The starting design was a 118-residue nanobody (VHH), modelled against a helical face and the adjoining loops of a response regulator receiver protein from Desulfobulbaceae. All structures and binding effects described here were computed rather than measured, and may be mistaken.

Target sequence: MAKNVLIVEDEKLIGLMLAENVKELGCRVIGVVTNGQAAVRAVRNERPDAILMDISLDGTVDGIETARMIKAEGDIPILFFTGYQDPDLLSRADAVKPVGIVDKLDTTENIREAIRALLR

Starting nanobody sequence: ELQLVESGGGLVQAGGSLTVSCAASGRTISIYLMGWSRQAPGKERELVAVIYPDGNKYYADTVKGRFTISRDNAKNTLYLQMNSLKPEDTAMYYCAAVQRRSKSSEYWGQGTQVTVSG

Folding the sequences together gives this model.
Amino acid sequence: MAKNVLIVEDEKLIGLMLAENVKELGCRVIGVVTNGQAAVRAVRNERPDAILMDISLDGTVDGIETARMIKAEGDIPILFFTGYQDPDLLSRADAVKPVGIVDKLDTTENIREAIRALLR
Amino acid sequence: ELQLVESGGGLVQAGGSLTVSCAASGRTISIYLMGWSRQAPGKERELVAVIYPDGNKYYADTVKGRFTISRDNAKNTLYLQMNSLKPEDTAMYYCAAVQRRSKSSEYWGQGTQVTVSG
Repeated sequence: MAKNVLIVEDEKLIGLMLAENVKELGCRVIGVVTNGQAAVRAVRNERPDAILMDISLDGTVDGIETARMIKAEGDIPILFFTGYQDPDLLSRADAVKPVGIVDKLDTTENIREAIRALLR
Repeated sequence: ELQLVESGGGLVQAGGSLTVSCAASGRTISIYLMGWSRQAPGKERELVAVIYPDGNKYYADTVKGRFTISRDNAKNTLYLQMNSLKPEDTAMYYCAAVQRRSKSSEYWGQGTQVTVSG
């Protein structure tokens, strides 16, 4: 059974790259949303099996707080993506108990393996 | 203020080859994640290929083995070599760049049209 994946990413090129990797792994992308409020709404409406989440979303709610809000309403696996490895940010993200935290600019092999682990 | 200008598009017969280029100005491209996307009429924009600052490359399954992305840092230019073209490759091809950092900027060109006949 193909898994339904939500992508939360405000950079279009990165969102397209993540969507392609999800599809290549045999899963369905139910949406690519660009902010935390849209992500929470999408989860409530469509209930994805997994979420790819940008830590540094623009707006009033960052990706870490967005993930916390989502997990408070139901246990959904989350993989975080970050464009910058700030120790404080990583510590906050880890407290949400994500499947992993991956650099957006890591090797394609590492990114794909992290998505595969999320979807297992 | 990175600016991206695509060129080299045109009409080509199925099975033929074409190279499109993306000339960058304002900043050097060596530190950017860069890529090509395409959009056919009535369809969503889709990823074609990405090249990372370290030179690592990623291709959509639909173009693997046929397309090659490359970068010439001295000319500040990104390339997409397209071989074994199919009518399904007909689209507007867009160059893009993403700067690595916590509040990264995303830059896009205006596109170059590739039309594959036959």

Residues are numbered sequentially along each chain, not by an antibody scheme, and belong to the binder unless marked as the target's.

Initially, L33, A96, V98 and W108 gathered around target L13, while framework L47 lay against target L16 and M17. In CDR2, Y52 met target L105 and T108, and Y58 hydrogen-bonded to target E24. In CDR3, R100 formed a salt bridge with target D103, and E106 hydrogen-bonded to the backbone of target K12 and L13. Each variant was built on, and compared with, the best design so far.

For this binder, S102N was predicted to be binding-neutral. The CDR3 serine rested against target Y84, and asparagine kept that contact while adding a hydrogen bond to it. An exposed hydrogen bond often only replaces one made with water, which may explain the lack of gain. The substitution was not kept.

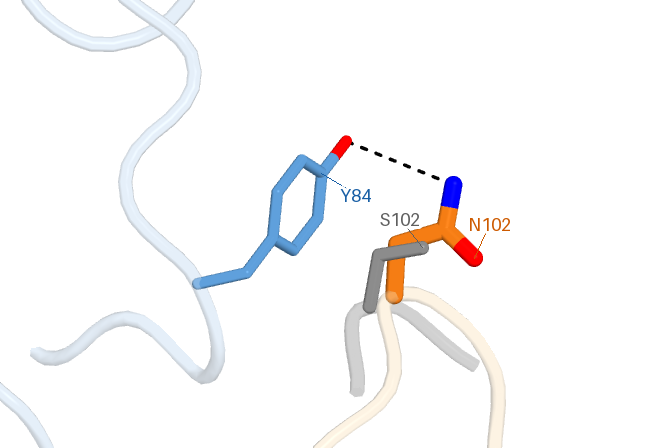
S102N is shown beside target Y84, with the old side chain in gray, the new one in orange and the target in blue. These views use one predicted model apiece and draw its polar contacts as dashes; the description keeps to bonds found in a majority of the models.

L33T+S104R+E106F made predicted binding far weaker. L33 in CDR1 had contacted target L13 and L105, and S104 had only grazed target E11. The variant could not be placed reliably, so its contacts were unknown. Phenylalanine cannot reproduce the side-chain hydrogen bonds of E106, and threonine offers less nonpolar surface than leucine, but no single cause could be identified.

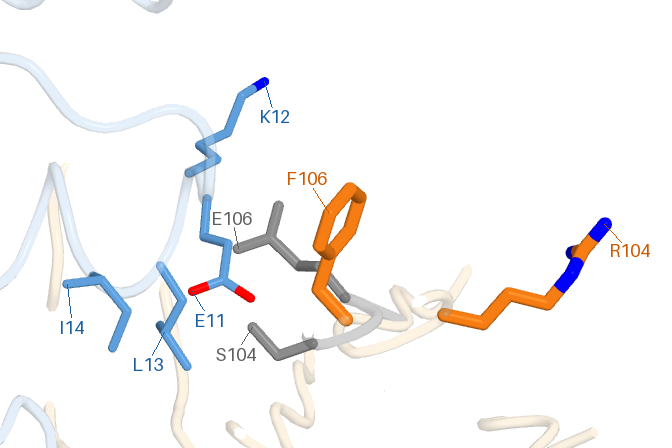
E106F and S104R are shown near target E11, K12, L13 and I14, with the variant laid onto the earlier design's pose.

The computed change in binding for L33M+V98F was negligible. Methionine preserved the contacts with target L13 and L105, while in CDR3, F98 exchanged the valine's contact with target L13 for target E11, I14 and L105. Elsewhere, R100 reached target G83 and E106 reached target L13, but Y58 no longer packed against target E24. These changes apparently balanced out, and neither substitution was retained.

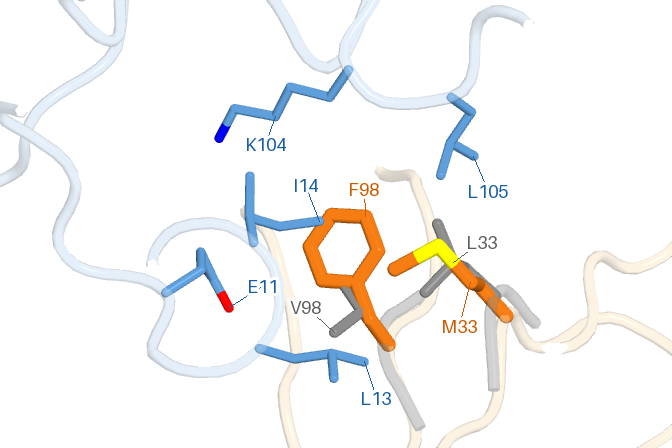
V98F and L33M are shown with target E11, L13, I14, K104 and L105.

In the calculations, Y59K+V98P+S105R appeared to compromise binding severely. Y59 and S105 had been marginal contacts of target E24 and E11, respectively, whereas V98 had sat against target L13. No dependable model of the new complex emerged. Proline may have distorted CDR3, although its effect could not be separated from that of the added positive charges.

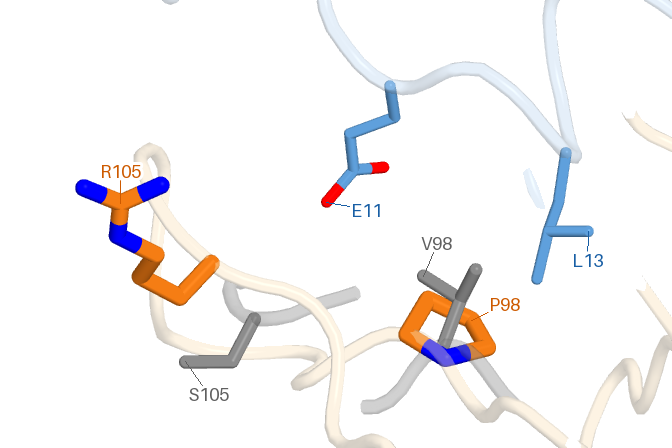
V98P and S105R are shown with target E11 and L13.

In the modelled complex, the N56M variant bound less favorably than the best design so far. The CDR2 asparagine had only brushed target T107. Methionine settled against target T108, and D61 lost its packing against target E24. A long nonpolar side chain may have suited this threonine-lined edge poorly, but the contacts did not clearly explain the loss.

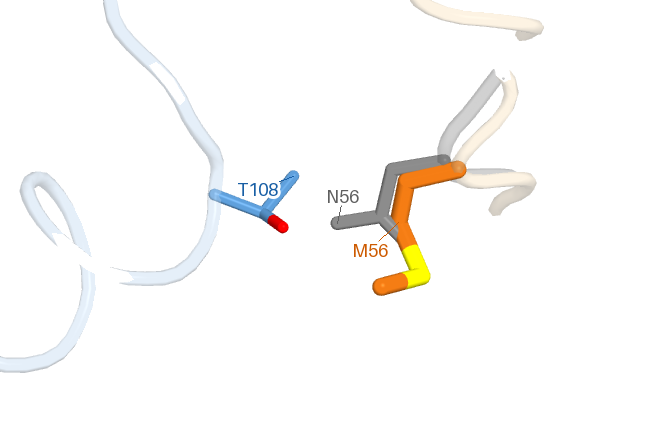
N56M is shown beside target T108, with the old binder laid onto the new pose.

P53Y+Y58L was predicted to be a stronger binder and became the best design so far. Y58 had spread across target E20, N21, E24, T108 and R112; leucine gave up those contacts, including the hydrogen bond, and met target M17. V50 and Y52 also gained contact with target M17, while L47 shifted from it to target E20. Y53 lightly touched target L105, where proline had made no steady contact. Nonpolar packing around the target methionine was a plausible source of the gain, although neither substitution was tested alone.

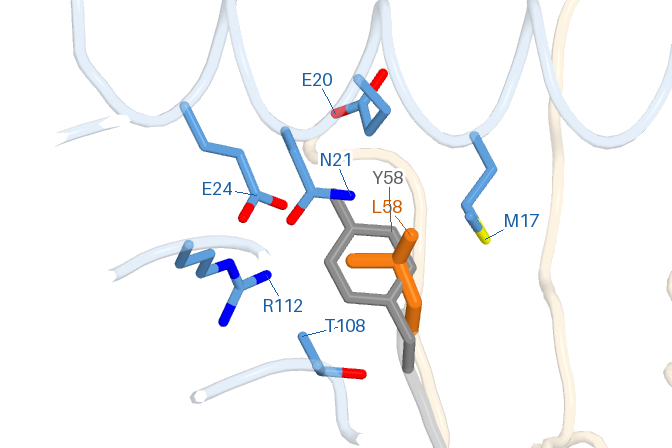
Y58L is shown with target M17, E20, N21, E24, T108 and R112.

For this binder, L33I+N56M+A96R greatly hindered predicted binding. L33 had been packed against target L13, I14 and L105, A96 against target L13, and N56 loosely near target T107. The variant had no trustworthy placement. A large, charged arginine would be hard to fit beside the target leucine, but methionine 56 had already been unfavorable, and isoleucine may also have contributed.

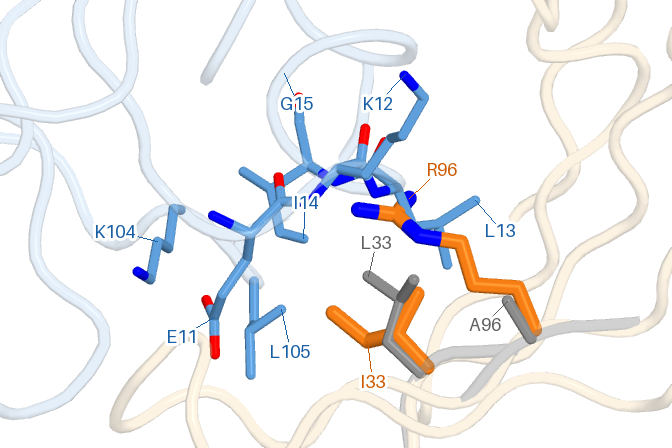
L33I and A96R are shown near target L13, I14, L105 and their neighbors, with the variant laid onto the earlier design's pose.

S102P made predicted binding essentially no different. Proline touched target Y84 more lightly than serine had, Y52 lost contact with target D106, and R100 lost a hydrogen bond to the backbone of target L105. The serine hydroxyl therefore seemed dispensable, but the variant was not adopted.

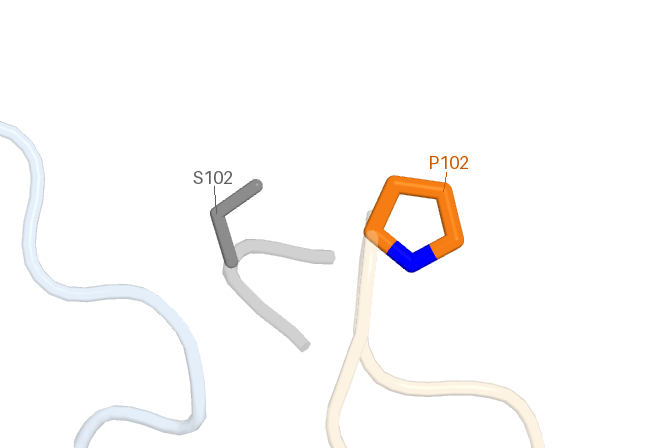
S102P is shown with the old binder laid onto the new pose and no target residue close enough to draw.

For L33F, the computed change was an increase in binding, and the substitution was carried forward. Phenylalanine kept the leucine's contacts with target L13, I14 and L105 and also reached target M17, while V50 moved from target M17 to target L13. The larger ring probably filled this hydrophobic patch more completely.

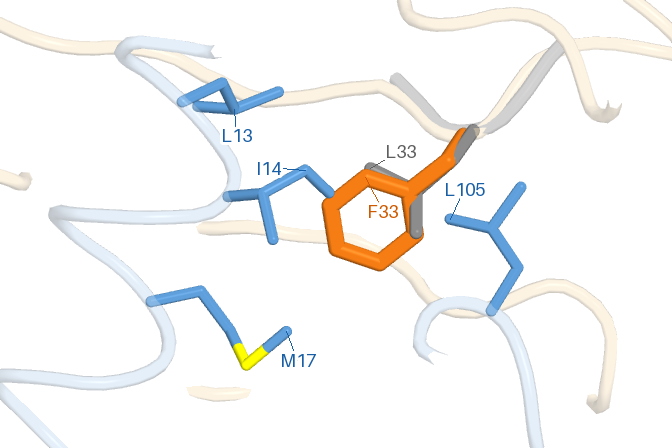
L33F is shown with target L13, I14, M17 and L105.

According to the predictions, F33M+Y53L+E106W compromised binding. M33 no longer reached target L13, and L53 made only slight contact with target L105, where tyrosine had packed. W106 stayed against target E11 but lacked the glutamate's hydrogen bonds to the backbone of target K12 and L13. Any of these losses could have outweighed a new contact between R45 and target K12.

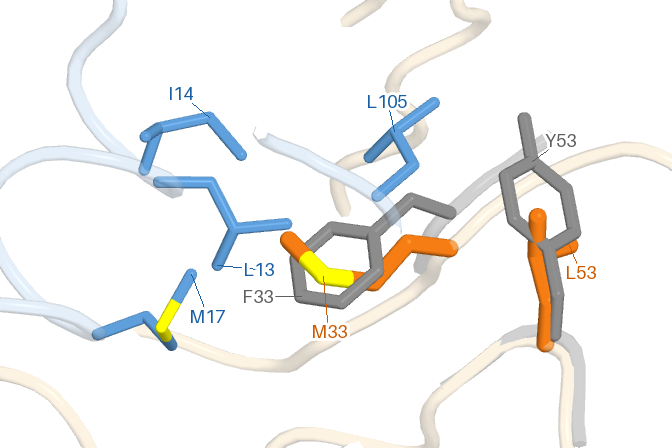
F33M and Y53L are shown with target L13, I14, M17 and L105.

When modelled with the target, D54S+S102P bound about as favorably as the best design so far, which stayed unchanged. Serine, like aspartate, only skimmed target T107, and proline maintained the contact with target Y84. R100 switched its hydrogen bond from the backbone of target L105 to that of target G83, apparently an even exchange.

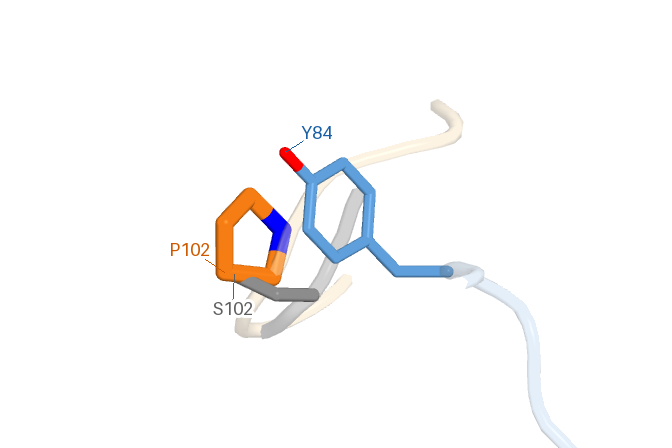
S102P is shown beside target Y84.

L58I+S105Y+E106N was a far weaker predicted binder. I58 kept target M17 but traded target E20 for target T108. Y105 and N106 each hydrogen-bonded through their backbone to target E11, while the bonds from E106 to the backbone of target K12 and L13 disappeared. Those residues begin a helix, where exposed amide groups suit a carboxylate, so losing glutamate may have been costly. This variant alone could not apportion the loss.

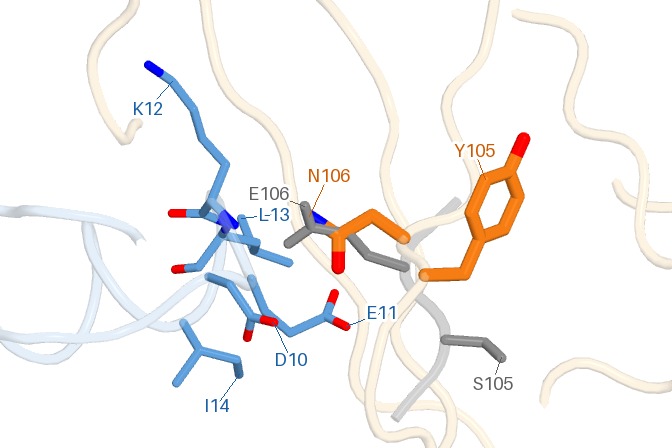
E106N and S105Y are shown with target D10, E11, K12, L13 and I14.

For this binder, Y52L+L58K was predicted to hinder binding severely. Y52 had lain against target M17 and T108 and hydrogen-bonded to target N21, whereas L52 hardly reached the target. K58 formed a salt bridge with target E24, but left target M17 and approached the like charge of target R112. The new ion pair evidently did not compensate, perhaps because both positions had withdrawn from the methionine.

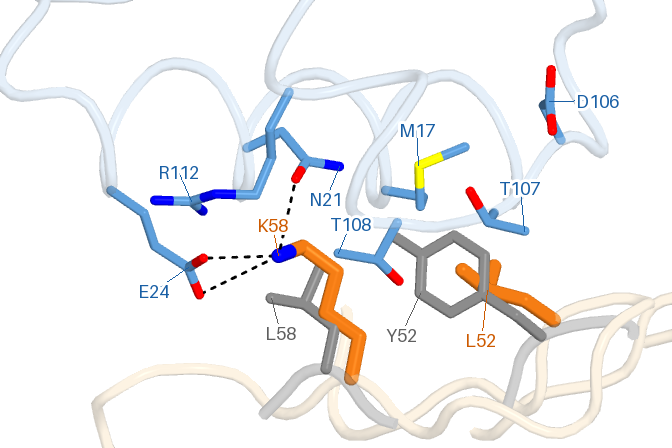
L58K and Y52L are shown with target M17, N21, E24, D106, T107, T108 and R112.

D54S+N56D+S102P made predicted binding stronger, and all three substitutions were kept. Positions 54 and 56, previously peripheral, now engaged the target backbone: S54 hydrogen-bonded to target D106 and packed against target T107, and D56 hydrogen-bonded to target T108. Y53 gained a backbone-to-backbone bond with target L105, V50 regained target M17, and P102 stayed against target Y84. Because D54S+S102P had been neutral in the same background, N56D made the difference, though it may have needed its partners. Aspartate plausibly capped the helix beginning at target T108 and drew CDR2 against the preceding loop.

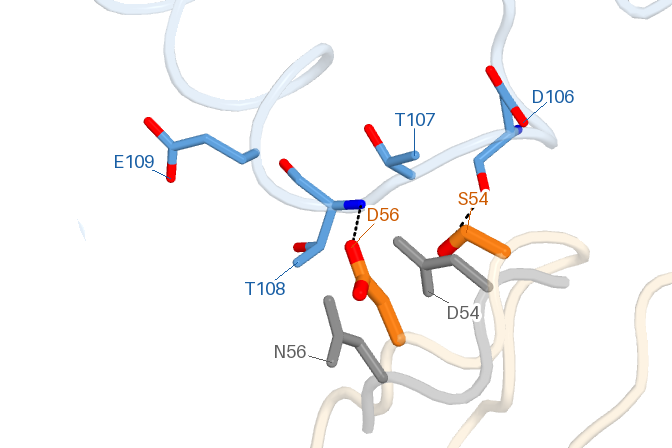
N56D and D54S are shown with target D106, T107, T108 and E109.

The computed effect of Y52R+S54M was a decrease in binding. Arginine stayed beside target D106 and T107, bonding to the backbone of the former, but lost the tyrosine's contacts with target M17, N21, T108 and I111. M54 made no stable contact in place of the serine's hydrogen bonds, and the backbone bond between Y53 and target L105 disappeared. Together, the substitutions seemed to loosen the fit of CDR2.

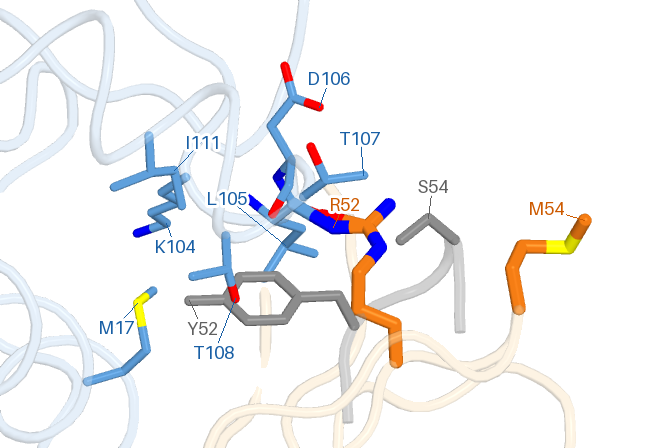
Y52R and S54M are shown with target M17, K104 through T108, and I111.

In the calculations, F33L+R100H+R101I appeared to weaken binding greatly. L33 retained only target L105 from the patch that phenylalanine had covered. H100 touched several residues and hydrogen-bonded to target E11, but lacked the salt bridge to target D103, while position 101 remained marginal. Y52 also lost its bond to target N21. Reversing the favorable L33F substitution probably accounted for part of the loss, and the missing salt bridge may have added to it.

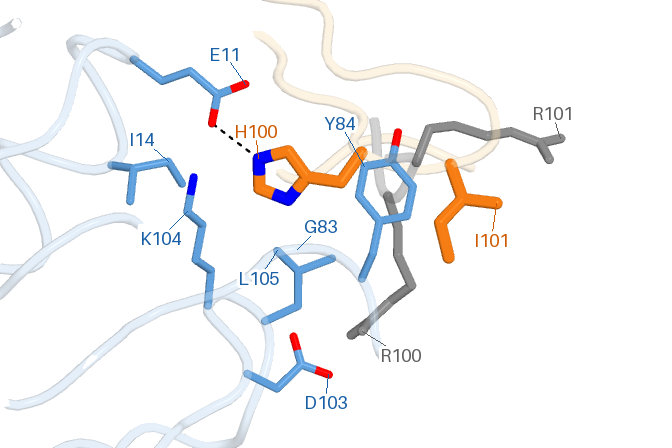
R100H and R101I are shown with target E11, I14, G83, Y84, D103, K104 and L105.

In the modelled complex, the L58I variant bound far less favorably than the best design so far. Isoleucine again kept target M17 and exchanged target E20 for target T108. Hydrogen bonds were lost along CDR2, from Y52 to target N21 and from the backbones of Y53 and S54 to target L105 and D106, respectively. Branching closer to the backbone may have displaced the loop. The result suggested that L58I had also contributed to the loss with L58I+S105Y+E106N.

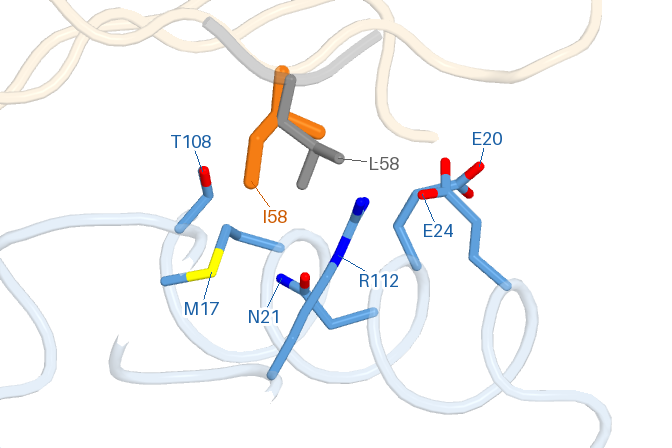
L58I is shown with target M17, E20, N21, E24, T108 and R112.

The best design overall carried L33F+P53Y+D54S+N56D+Y58L+S102P. It was predicted to bind far better than the starting design, and its interface was modelled with confidence.

Final nanobody sequence: ELQLVESGGGLVQAGGSLTVSCAASGRTISIYFMGWSRQAPGKERELVAVIYYSGDKLYADTVKGRFTISRDNAKNTLYLQMNSLKPEDTAMYYCAAVQRRPKSSEYWGQGTQVTVSG

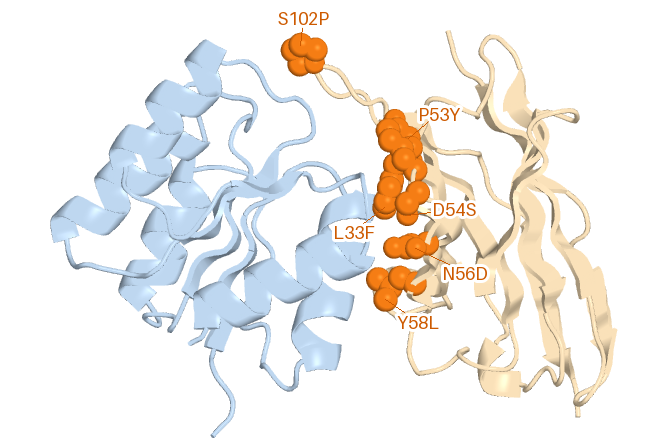
The whole final complex is shown with the target in pale blue, the binder in pale orange and the side chains that differ from the start as orange spheres.

Overall, the predictions favored a binder that covered the hydrophobic patch of target L13, I14, M17 and L105. Phenylalanine served best among the residues tried at position 33, supported by V50, A96, V98 and W108. Around target M17, the preferred pair was tyrosine at 52, which combined packing with a hydrogen bond to target N21, and leucine at 58. At the rim, the favored design used polar side chains to bond to the target backbone, with S54 at the loop and acidic D56 and E106 at the starts of helices, while R100 paired with target D103. Position 102 tolerated serine, asparagine and proline.

The predictions argued most directly against isoleucine at 58 and methionine at 56. On the less certain evidence of combined substitutions, they also disfavored shrinking residue 33, placing arginine at 96 or proline at 98, and replacing Y52, R100 or E106.